# Reshaping an antibody against ribosomal protein L22 like 1

A tryptophan sits in a loop of our target, the mammalian ribosomal protein L22 like 1. It is the only one in a site that also offers a histidine, an arginine and several acidic side chains.

The target: MAPQKDKKPKKSTWKFNLDFTHPIEDGIFDSGNFEQFLREKVKVNGKTGNLGNVVHIECFKNKITVVSEKQFSKRYLKYLTKKYLKKNNLRDWLRVVASDKETYELRYFQISQDEDGSESED

The starting antibody Fv: VH: QVQLVQSGAEVKKPGSSVKVSCKASGGTILVPSLSWVRQAPGQGLEWMGWIAPILGKTNYAQKFQGRVIITADESSNTAYMELNSLKSEDTAVYYCAKKTYYYDRDSGKEIDRELAIWGQGTMVTVSS VL: DIVLTQTPLSLPVSLGDQASISCRSSQSLLDSDGVNKLHWYLQKPGQSPKLLIYKASNRVSGVPDRFSGSGSGTDFTLKISRVEAEDLGVYFCSQSLEAPTYTFGAGTKLELK

Predicted starting complex, target first:
């Protein structure tokens, strides 16, 4: 919903989830470092480093939730996540994949199906 | 398909060290993480520790903390487990093992299958 | 520290018998994602362990349907409806709730009477 065009009383809040469970548990992805990267790189009013009370980033277990009081796109999170993967040389192994309308996860790029599908499955 | 091939059997004296290798083929040693598990003769399986080579992270079972060193070498596609200050109770077969993943088309999610790939094992005998 | 207790430690059978192996955990293995992080391995004599069942009840492809896993929380069971000679060996349960850390049960030896 566009924040300024609602005809009914609603929260103007955008919430997206980053479920990075497997790479974090495998020790390939540093959630703390990524959270800091997001805090430094997310732009509010065209400026980085100023989340204030507009963008809230929560980390719980292997999930990161981004809640914004201003219009904030899922694609922008994908862009930032891909930028992080490139900076940290993780693009050979991880892809950013939408798992549902509000959630991204990281999927293993080169290993996900090869091991079991060739010997044990049809 | 990833295969893990380990170094040959070793006979060691108490107080010495052993370094067992685990070479990957058909895939990379770097991802996902790799575990070492041992089995004393006639006994069960004991997880020793784990390495995540990309971030250089290791995690060791408390029993082995201070005695075990797990490393990986990207150029040789090989992981290593070094166990120091060997005792007779360290006589065991030592295995390397890796997790596998598959993509579940029905759920659209990547599903992990735990330690599904195992090396053939390396017998280490510690005797006076 | 999660402790896995298997019973029995030895299970003598005749071919064609049903077999049932229990694994009890000192803590619930039901993770926050609703998945039980309990797994079953078979180790045949002279071989490396092989994963049979992951996440309590999911058979690895190629594992015969005579194998079934069940249970939740702290109590888990592996059943073999009709034991065949190729099923003999030692069965281990394992937990991955505290990944990357794993623990294993002491094992259950399935052997002929």
């Amino acid at each position: 919903m566009a924040p300024q065009k609602d005809k009914k009383p609603k929260k103007s809040t955008w919430k997206f989830n980053l479920d990075f469970t497997h790479p974090i548990e495998d020790g390939i992805f540093d959630s703390g470092n990524f959270e800091q990267f997001l805090r430094e790189k997310v732009k509010v009013n065209g400026k980085t480093g100023n989340l204030g009370n507009v963008v809230h980033i929560e980390c719980f277990k292997n999930k990161i939730t981004v809640v914004s009081e201003k219009q904030f796109s899922k694609r922008y999170l994908k862009y930032l996540t891909k930028k992080y993967l490139k900076k940290n040389n993780l693009r050979d192994w991880l892809r950013v994949v939408a798992s549902d309308k509000e959630t991204y996860e990281l999927r293993y790029f080169q290993i996900s199906q090869d091991e079991d599908g060739s010997e044990s499955e049809d | 398909q990833v295969q893990l091939v380990q170094s040959g059997a070793e006979v060691k004296k108490p107080g010495s060290s052993v370094k067992v290798s685990c070479k990957a083929s058909g895939g990379t040693i770097l991802v996902p993480s790799l575990s070492w598990v041992r089995q004393a003769p006639g006994q069960g399986l004991e997880w020793m520790g784990w390495i995540a080579p990309i971030l250089g992270k290791t995690n060791y079972a408390q029993k082995f903390q201070g005695r075990v060193i797990i490393t990986a070498d990207e150029s040789s596609n090989t992981a290593y487990m070094e166990l120091n200050s060997l005792k007779s109770e360290d006589t065991a077969v030592y295995y390397c093992a890796k997790k596998t993943y598959y993509y579940d088309r029905d759920s659209g999610k990547e599903i992990d299958r735990e330690l599904a790939i195992w090396g053939q094992g390396t017998m280490v005998t510690v005797s006076s | 520290d999660i402790v896995l207790t298997q019973t029995p430690l030895s299970l003598p059978v005749s071919l064609g018998d049903q077999a049932s192996i229990s694994c009890r955990s000192s803590q619930s293995l039901l993770d926050s994602d609703g998945v039980n992080k309990l797994h079953w391995y078979l180790q045949k004599p002279g071989q490396s362990p092989k994963l049979l069942i992951y996440k309590a009840s999911n058979r690895v492809s190629g594992v015969p349907d005579r194998f079934s896993g069940s249970g939740s929380g702290t109590d888990f069971t592996l059943k073999i409806s009709r034991v065949e000679a190729e099923d003999l060996g030692v069965y281990f349960c394992s937990q991955s709730l505290e990944a990357p850390t794993y623990t294993f049960g002491a094992g259950t030896k399935l052997e002929l009477k």

HC and LC mark the binder's heavy and light chains, each numbered sequentially. Every structure and outcome here comes from computation, with nothing measured in an assay.

At the start, HC Leu30, Val31 and Ile54 lie against that tryptophan, target Trp93, while HC Lys99 and Tyr101 meet target Asp26. Each mutant is built on, and compared with, the best design so far: the incumbent.

## HC Trp50Asn and HC Tyr103Leu

Q: How does predicted binding shift, if at all, with HC Trp50Asn and Tyr103Leu?

A: It hardly shifts, and the incumbent stays. In CDR-H2, Trp50 covers target Asp26 and Gly27, whereas the smaller asparagine only grazes Asp26. In CDR-H3, leucine loses most of the tyrosine's contact with target Arg107. The pose moves, and new salt bridges from LC Asp31 and Lys37 to target Lys61 and Glu25, respectively, may compensate.

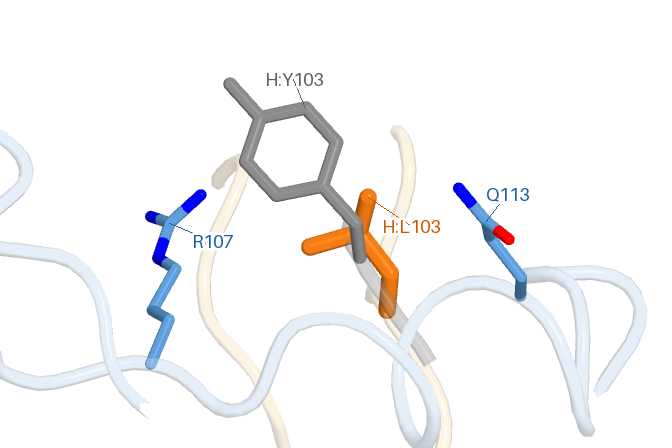
HC Tyr103Leu near target Arg107 and Gln113, with the old side chain gray, the new one orange and target residues blue. These views use one predicted model apiece and draw its polar contacts as dashes; some don't hold up in repeat predictions, and the text doesn't count them.

## HC Leu55Lys and HC Glu110Tyr

Q: Do HC Leu55Lys and Glu110Tyr leave the target more firmly bound in the model?

A: Yes, far more firmly, and both swaps carry forward. Leu55 in CDR-H2 spans target Gly27 through Asp30, while lysine touches only Ile28. In CDR-H3, Tyr110 keeps the glutamate's contacts with target His22, Arg107 and the Tyr108 backbone. It drops a hydrogen bond to target Ser112 but gains a backbone one with His22. A neutral ring may suit this partly aromatic patch better than a carboxylate, though either swap could be responsible.

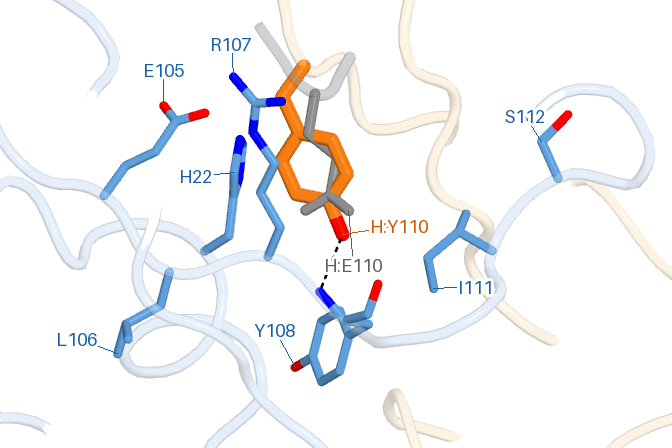
HC Glu110Tyr among target His22, Arg107, Tyr108 and Ser112.

## HC Asp112Thr and LC Ser32Ala

Q: With HC Asp112Thr and LC Ser32Ala, is the predicted binder stronger or weaker?

A: Much weaker, so we keep the incumbent. Threonine in CDR-H3 still touches target His22 and removes a negative charge near target Glu25. In CDR-L1, alanine lacks the serine's hydroxyl and meets target Phe60 instead of Lys61. Relieving repulsion ought to help, so these contacts leave the drop unexplained.

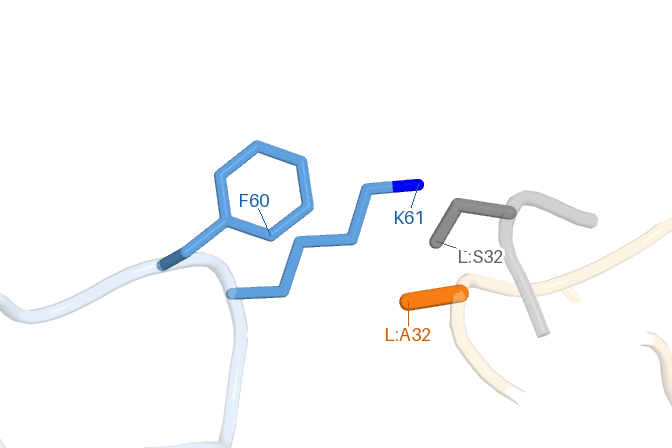
LC Ser32Ala beside target Phe60 and Lys61.

## HC Lys55Gln and HC Tyr101Trp

Q: Would the prediction prefer HC Lys55Gln with Tyr101Trp for engaging the target?

A: No, the incumbent is expected to bind far better. Its Lys55 rests on target Ile28, and its Tyr101, in CDR-H3, nestles among target His22, Asp26, Tyr108 and Ile111, hydrogen-bonding to Asp26. Tryptophan is bulkier and has no hydroxyl, which may spoil that fit. The mutant has no reliable pose, so we cannot read its contacts.

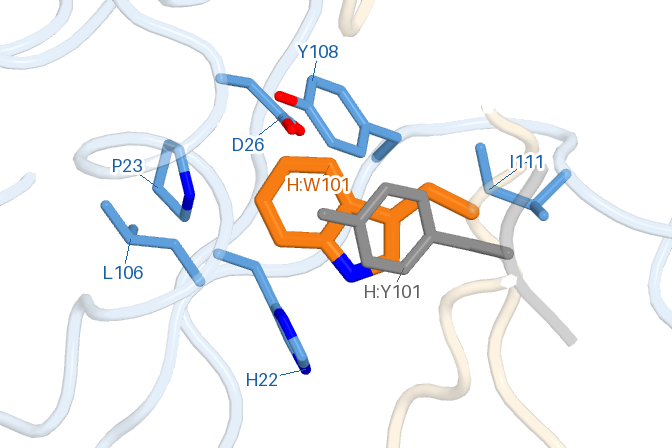
HC Tyr101Trp laid onto the earlier pose, near target His22, Asp26, Tyr108 and Ile111.

## HC Val31Gly and HC Tyr101Arg

Q: Which way, if any, do HC Val31Gly and Tyr101Arg move computed binding?

A: Sharply downward, and both are discarded. Glycine removes the CDR-H1 side chain that lies against target Trp93 and Tyr108. Arginine could in principle pair with target Asp26, but it replaces a rigid ring with a flexible, charged chain. Again the model cannot place the binder with confidence, and either loss could matter.

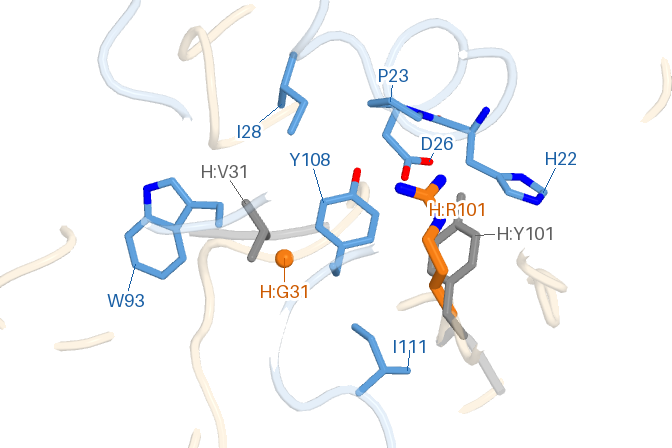
HC Tyr101Arg and Val31Gly laid onto the earlier pose, near target His22, Asp26, Trp93 and Tyr108.

## HC Tyr103Thr and HC Arg105His

Q: Is the modelled grip any firmer with HC Tyr103Thr and Arg105His?

A: Yes, it is firmer, and this becomes the incumbent. Where Tyr103 simply leans on target Arg107, threonine hydrogen-bonds to it, and HC Gly108 adds a backbone hydrogen bond to the same arginine. At position 105, also in CDR-H3, neither side chain makes steady contact here. Polar partners may suit Arg107 better than the tyrosine or the earlier leucine, though threonine is not tested alone.

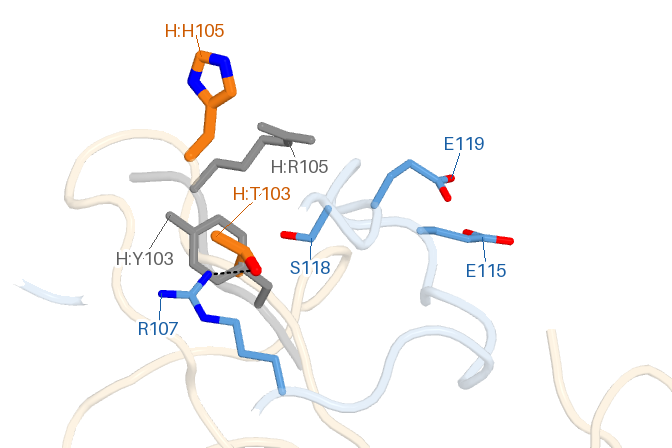
HC Tyr103Thr and Arg105His with target Arg107, Glu115 and Glu119.

## HC Gly26Ser and HC Ile54Ser

Q: Should we expect a stronger or a weaker binder from HC Gly26Ser and Ile54Ser?

A: A far weaker one, by prediction, so neither stays. Position 26 in CDR-H1 has no steady contact before or after. Ile54 in CDR-H2 sits against target Trp93, but the small, polar serine merely brushes target Ile28, and HC Leu30 leaves Trp93 too. Uncovering that hydrophobic ring is a plausible cause.

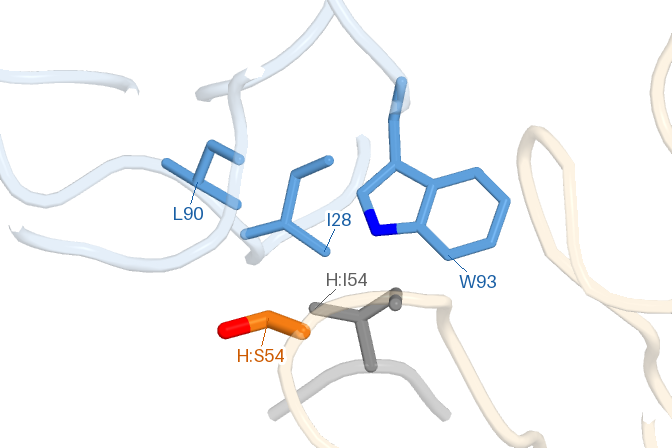
HC Ile54Ser near target Ile28, Leu90 and Trp93.

## HC Thr28Ala and LC Ser61Arg

Q: Does the model favor HC Thr28Ala with LC Ser61Arg over the incumbent?

A: No, the incumbent is predicted to bind better and remains. Thr28 in CDR-H1 touches target Trp93; alanine loses that contact, and HC Leu30 again comes away. In CDR-L2, serine skims target Glu115, and arginine only skims Asp116, forming no salt bridge. The thinner cover on Trp93 may be what costs.

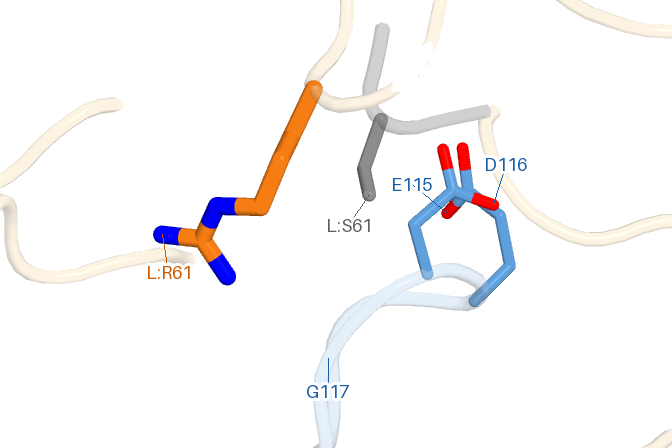
LC Ser61Arg beside target Glu115, Asp116 and Gly117.

## LC Ala99Pro and LC Pro100Phe

Q: What happens to predicted binding with LC Ala99Pro and Pro100Phe?

A: It shifts upward, and both swaps are kept. Neither CDR-L3 position has a steady contact beforehand, and Pro99 still has none. Phenylalanine, however, reaches target Glu25 and Gly27, where glycine's lack of a side chain may let a flat ring approach. Proline could help by shaping the loop. Elsewhere, HC Val2 gains contact with target Ser112, and HC Arg113 with target Glu115.

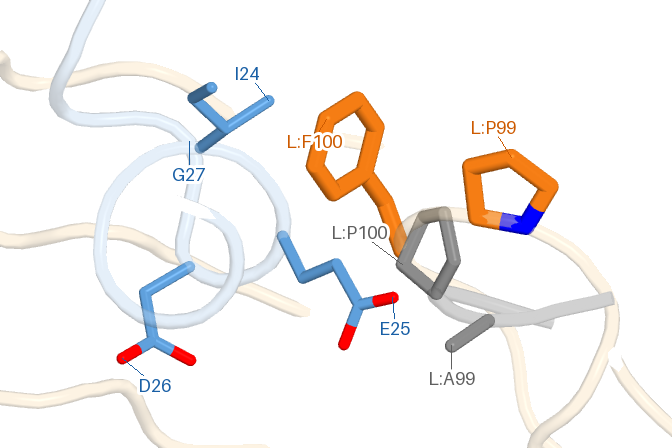
LC Pro100Phe and Ala99Pro beside target Ile24, Glu25, Asp26 and Gly27.

## HC Tyr110His and LC Phe100Thr

Q: Do HC Tyr110His and LC Phe100Thr hold the target more firmly in the prediction?

A: No, less firmly, and the incumbent stands. Histidine keeps most of the tyrosine's contacts but loses the backbone hydrogen bond with target His22. Threonine scarcely reaches target Glu25 and misses Gly27. The bond from HC Thr103 to target Arg107 also goes. Larger rings seem useful here, though we cannot divide the loss between them.

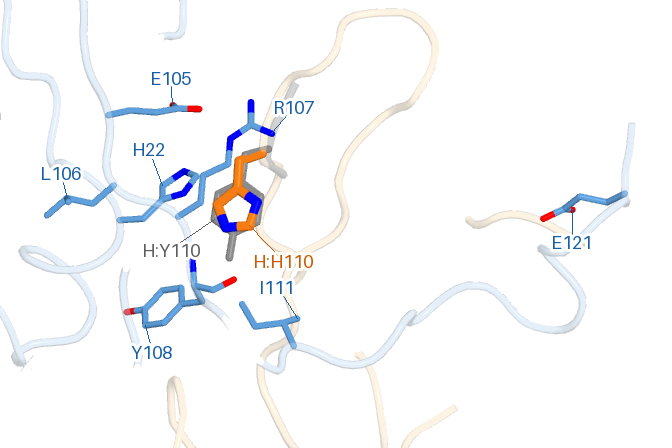
HC Tyr110His among target His22, Arg107 and Tyr108.

## HC Ser33Thr and HC Arg113Glu

Q: Stronger or weaker: how is the mutant with HC Ser33Thr and Arg113Glu modelled?

A: Neither; it comes out about equal, and we keep the incumbent. Arg113 in CDR-H3 forms salt bridges with target Asp114, Glu115 and Asp116, and glutamate loses them all. In CDR-H1, threonine settles against target Asp26, which serine hardly reaches. That gain may offset the loss, or bridges to this probably mobile tail may be worth little.

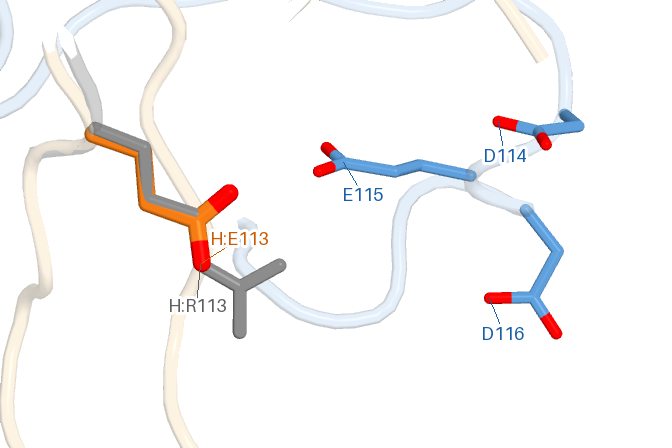
HC Arg113Glu by target Asp114, Glu115 and Asp116.

## HC Tyr101Asn and LC Ser32Asn

Q: Would HC Tyr101Asn with LC Ser32Asn be the computed choice for engaging the target?

A: No, the incumbent is predicted to bind far better and stays. Asn101 retains target Tyr108 but loses His22 and Asp26, hydrogen bond included, probably because it is too short. LC position 32 has only glancing contact with target Lys61 either way, which points suspicion toward the tyrosine's removal.

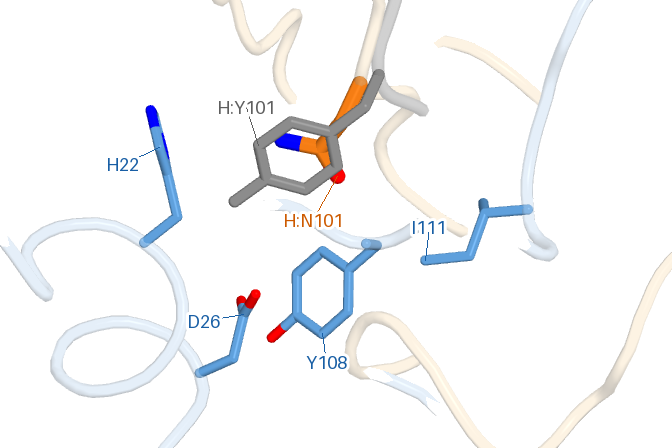
HC Tyr101Asn with target His22, Asp26, Tyr108 and Ile111.

## HC Pro32Leu and HC Tyr101His

Q: Does modelled binding move with HC Pro32Leu and Tyr101His?

A: It falls steeply, and neither swap is kept. Leucine in CDR-H1 meets target Tyr108 as proline does. Histidine loses target His22 and Asp26 and only brushes Tyr108, Phe109 and Gln110 as the pose shifts. A ring alone seems insufficient without tyrosine's reach and hydroxyl.

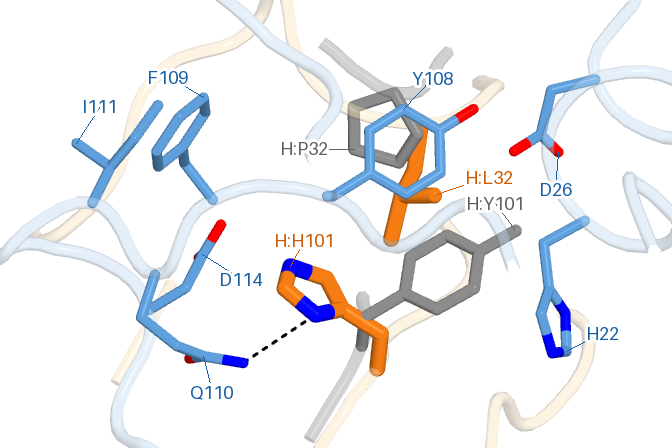
HC Tyr101His and Pro32Leu near target His22, Asp26, Tyr108, Phe109 and Gln110.

## HC Tyr102Arg and HC His105Lys

Q: Is the target expected to be bound more firmly with HC Tyr102Arg and His105Lys?

A: No, about as firmly, so the incumbent remains. Tyr102 in CDR-H3 grazes target Asp114 and Asp116, while arginine finds no steady partner. In the incumbent, His105 now hydrogen-bonds to target Glu119; lysine just skims Gly117. Extra positive charge near the acidic tail brings no evident benefit.

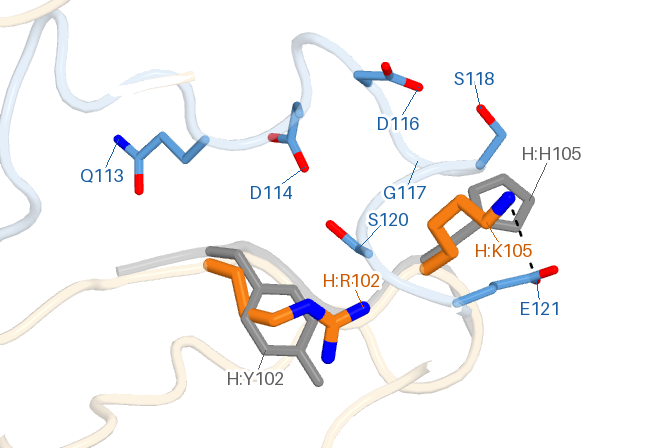
HC His105Lys and Tyr102Arg near target Asp114, Asp116 and Gly117.

## What this target wants

The best design carries HC Leu55Lys, Tyr103Thr, Arg105His and Glu110Tyr, with LC Ala99Pro and Pro100Phe. It has a confidently modelled interface and is predicted to bind far better than the starting antibody.

Its sequence: VH: QVQLVQSGAEVKKPGSSVKVSCKASGGTILVPSLSWVRQAPGQGLEWMGWIAPIKGKTNYAQKFQGRVIITADESSNTAYMELNSLKSEDTAVYYCAKKTYYTDHDSGKYIDRELAIWGQGTMVTVSS VL: DIVLTQTPLSLPVSLGDQASISCRSSQSLLDSDGVNKLHWYLQKPGQSPKLLIYKASNRVSGVPDRFSGSGSGTDFTLKISRVEAEDLGVYFCSQSLEPFTYTFGAGTKLELK

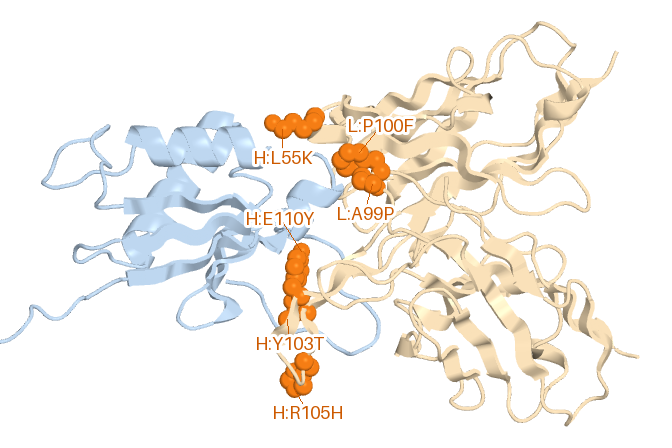
The whole final complex, with the target pale blue, the binder pale orange and side chains that differ from the start as orange spheres.

Because swaps come in pairs, lessons about single positions are inferences. The predictions most consistently favor tyrosine at HC 101, spanning target His22, Asp26 and Tyr108, with HC Lys99 also pairing with Asp26. Every mutant that replaces this tyrosine fares far worse.

They also favor hydrophobic cover for target Trp93 from HC Leu30, Val31 and Ile54, tyrosine at HC 110 against target His22 and Arg107, a small hydrogen-bonding side chain at HC 103, and an aromatic ring at LC 100 over target Glu25 and Gly27.

They argue against shrinking the side chains around Trp93, and against replacing HC Asp112 and LC Ser32 together. Nor do they reward charge pairing for its own sake: contacts with the acidic tail appear expendable, and the recurring salt bridge from LC Lys37 to target Glu25 never accompanies an improvement.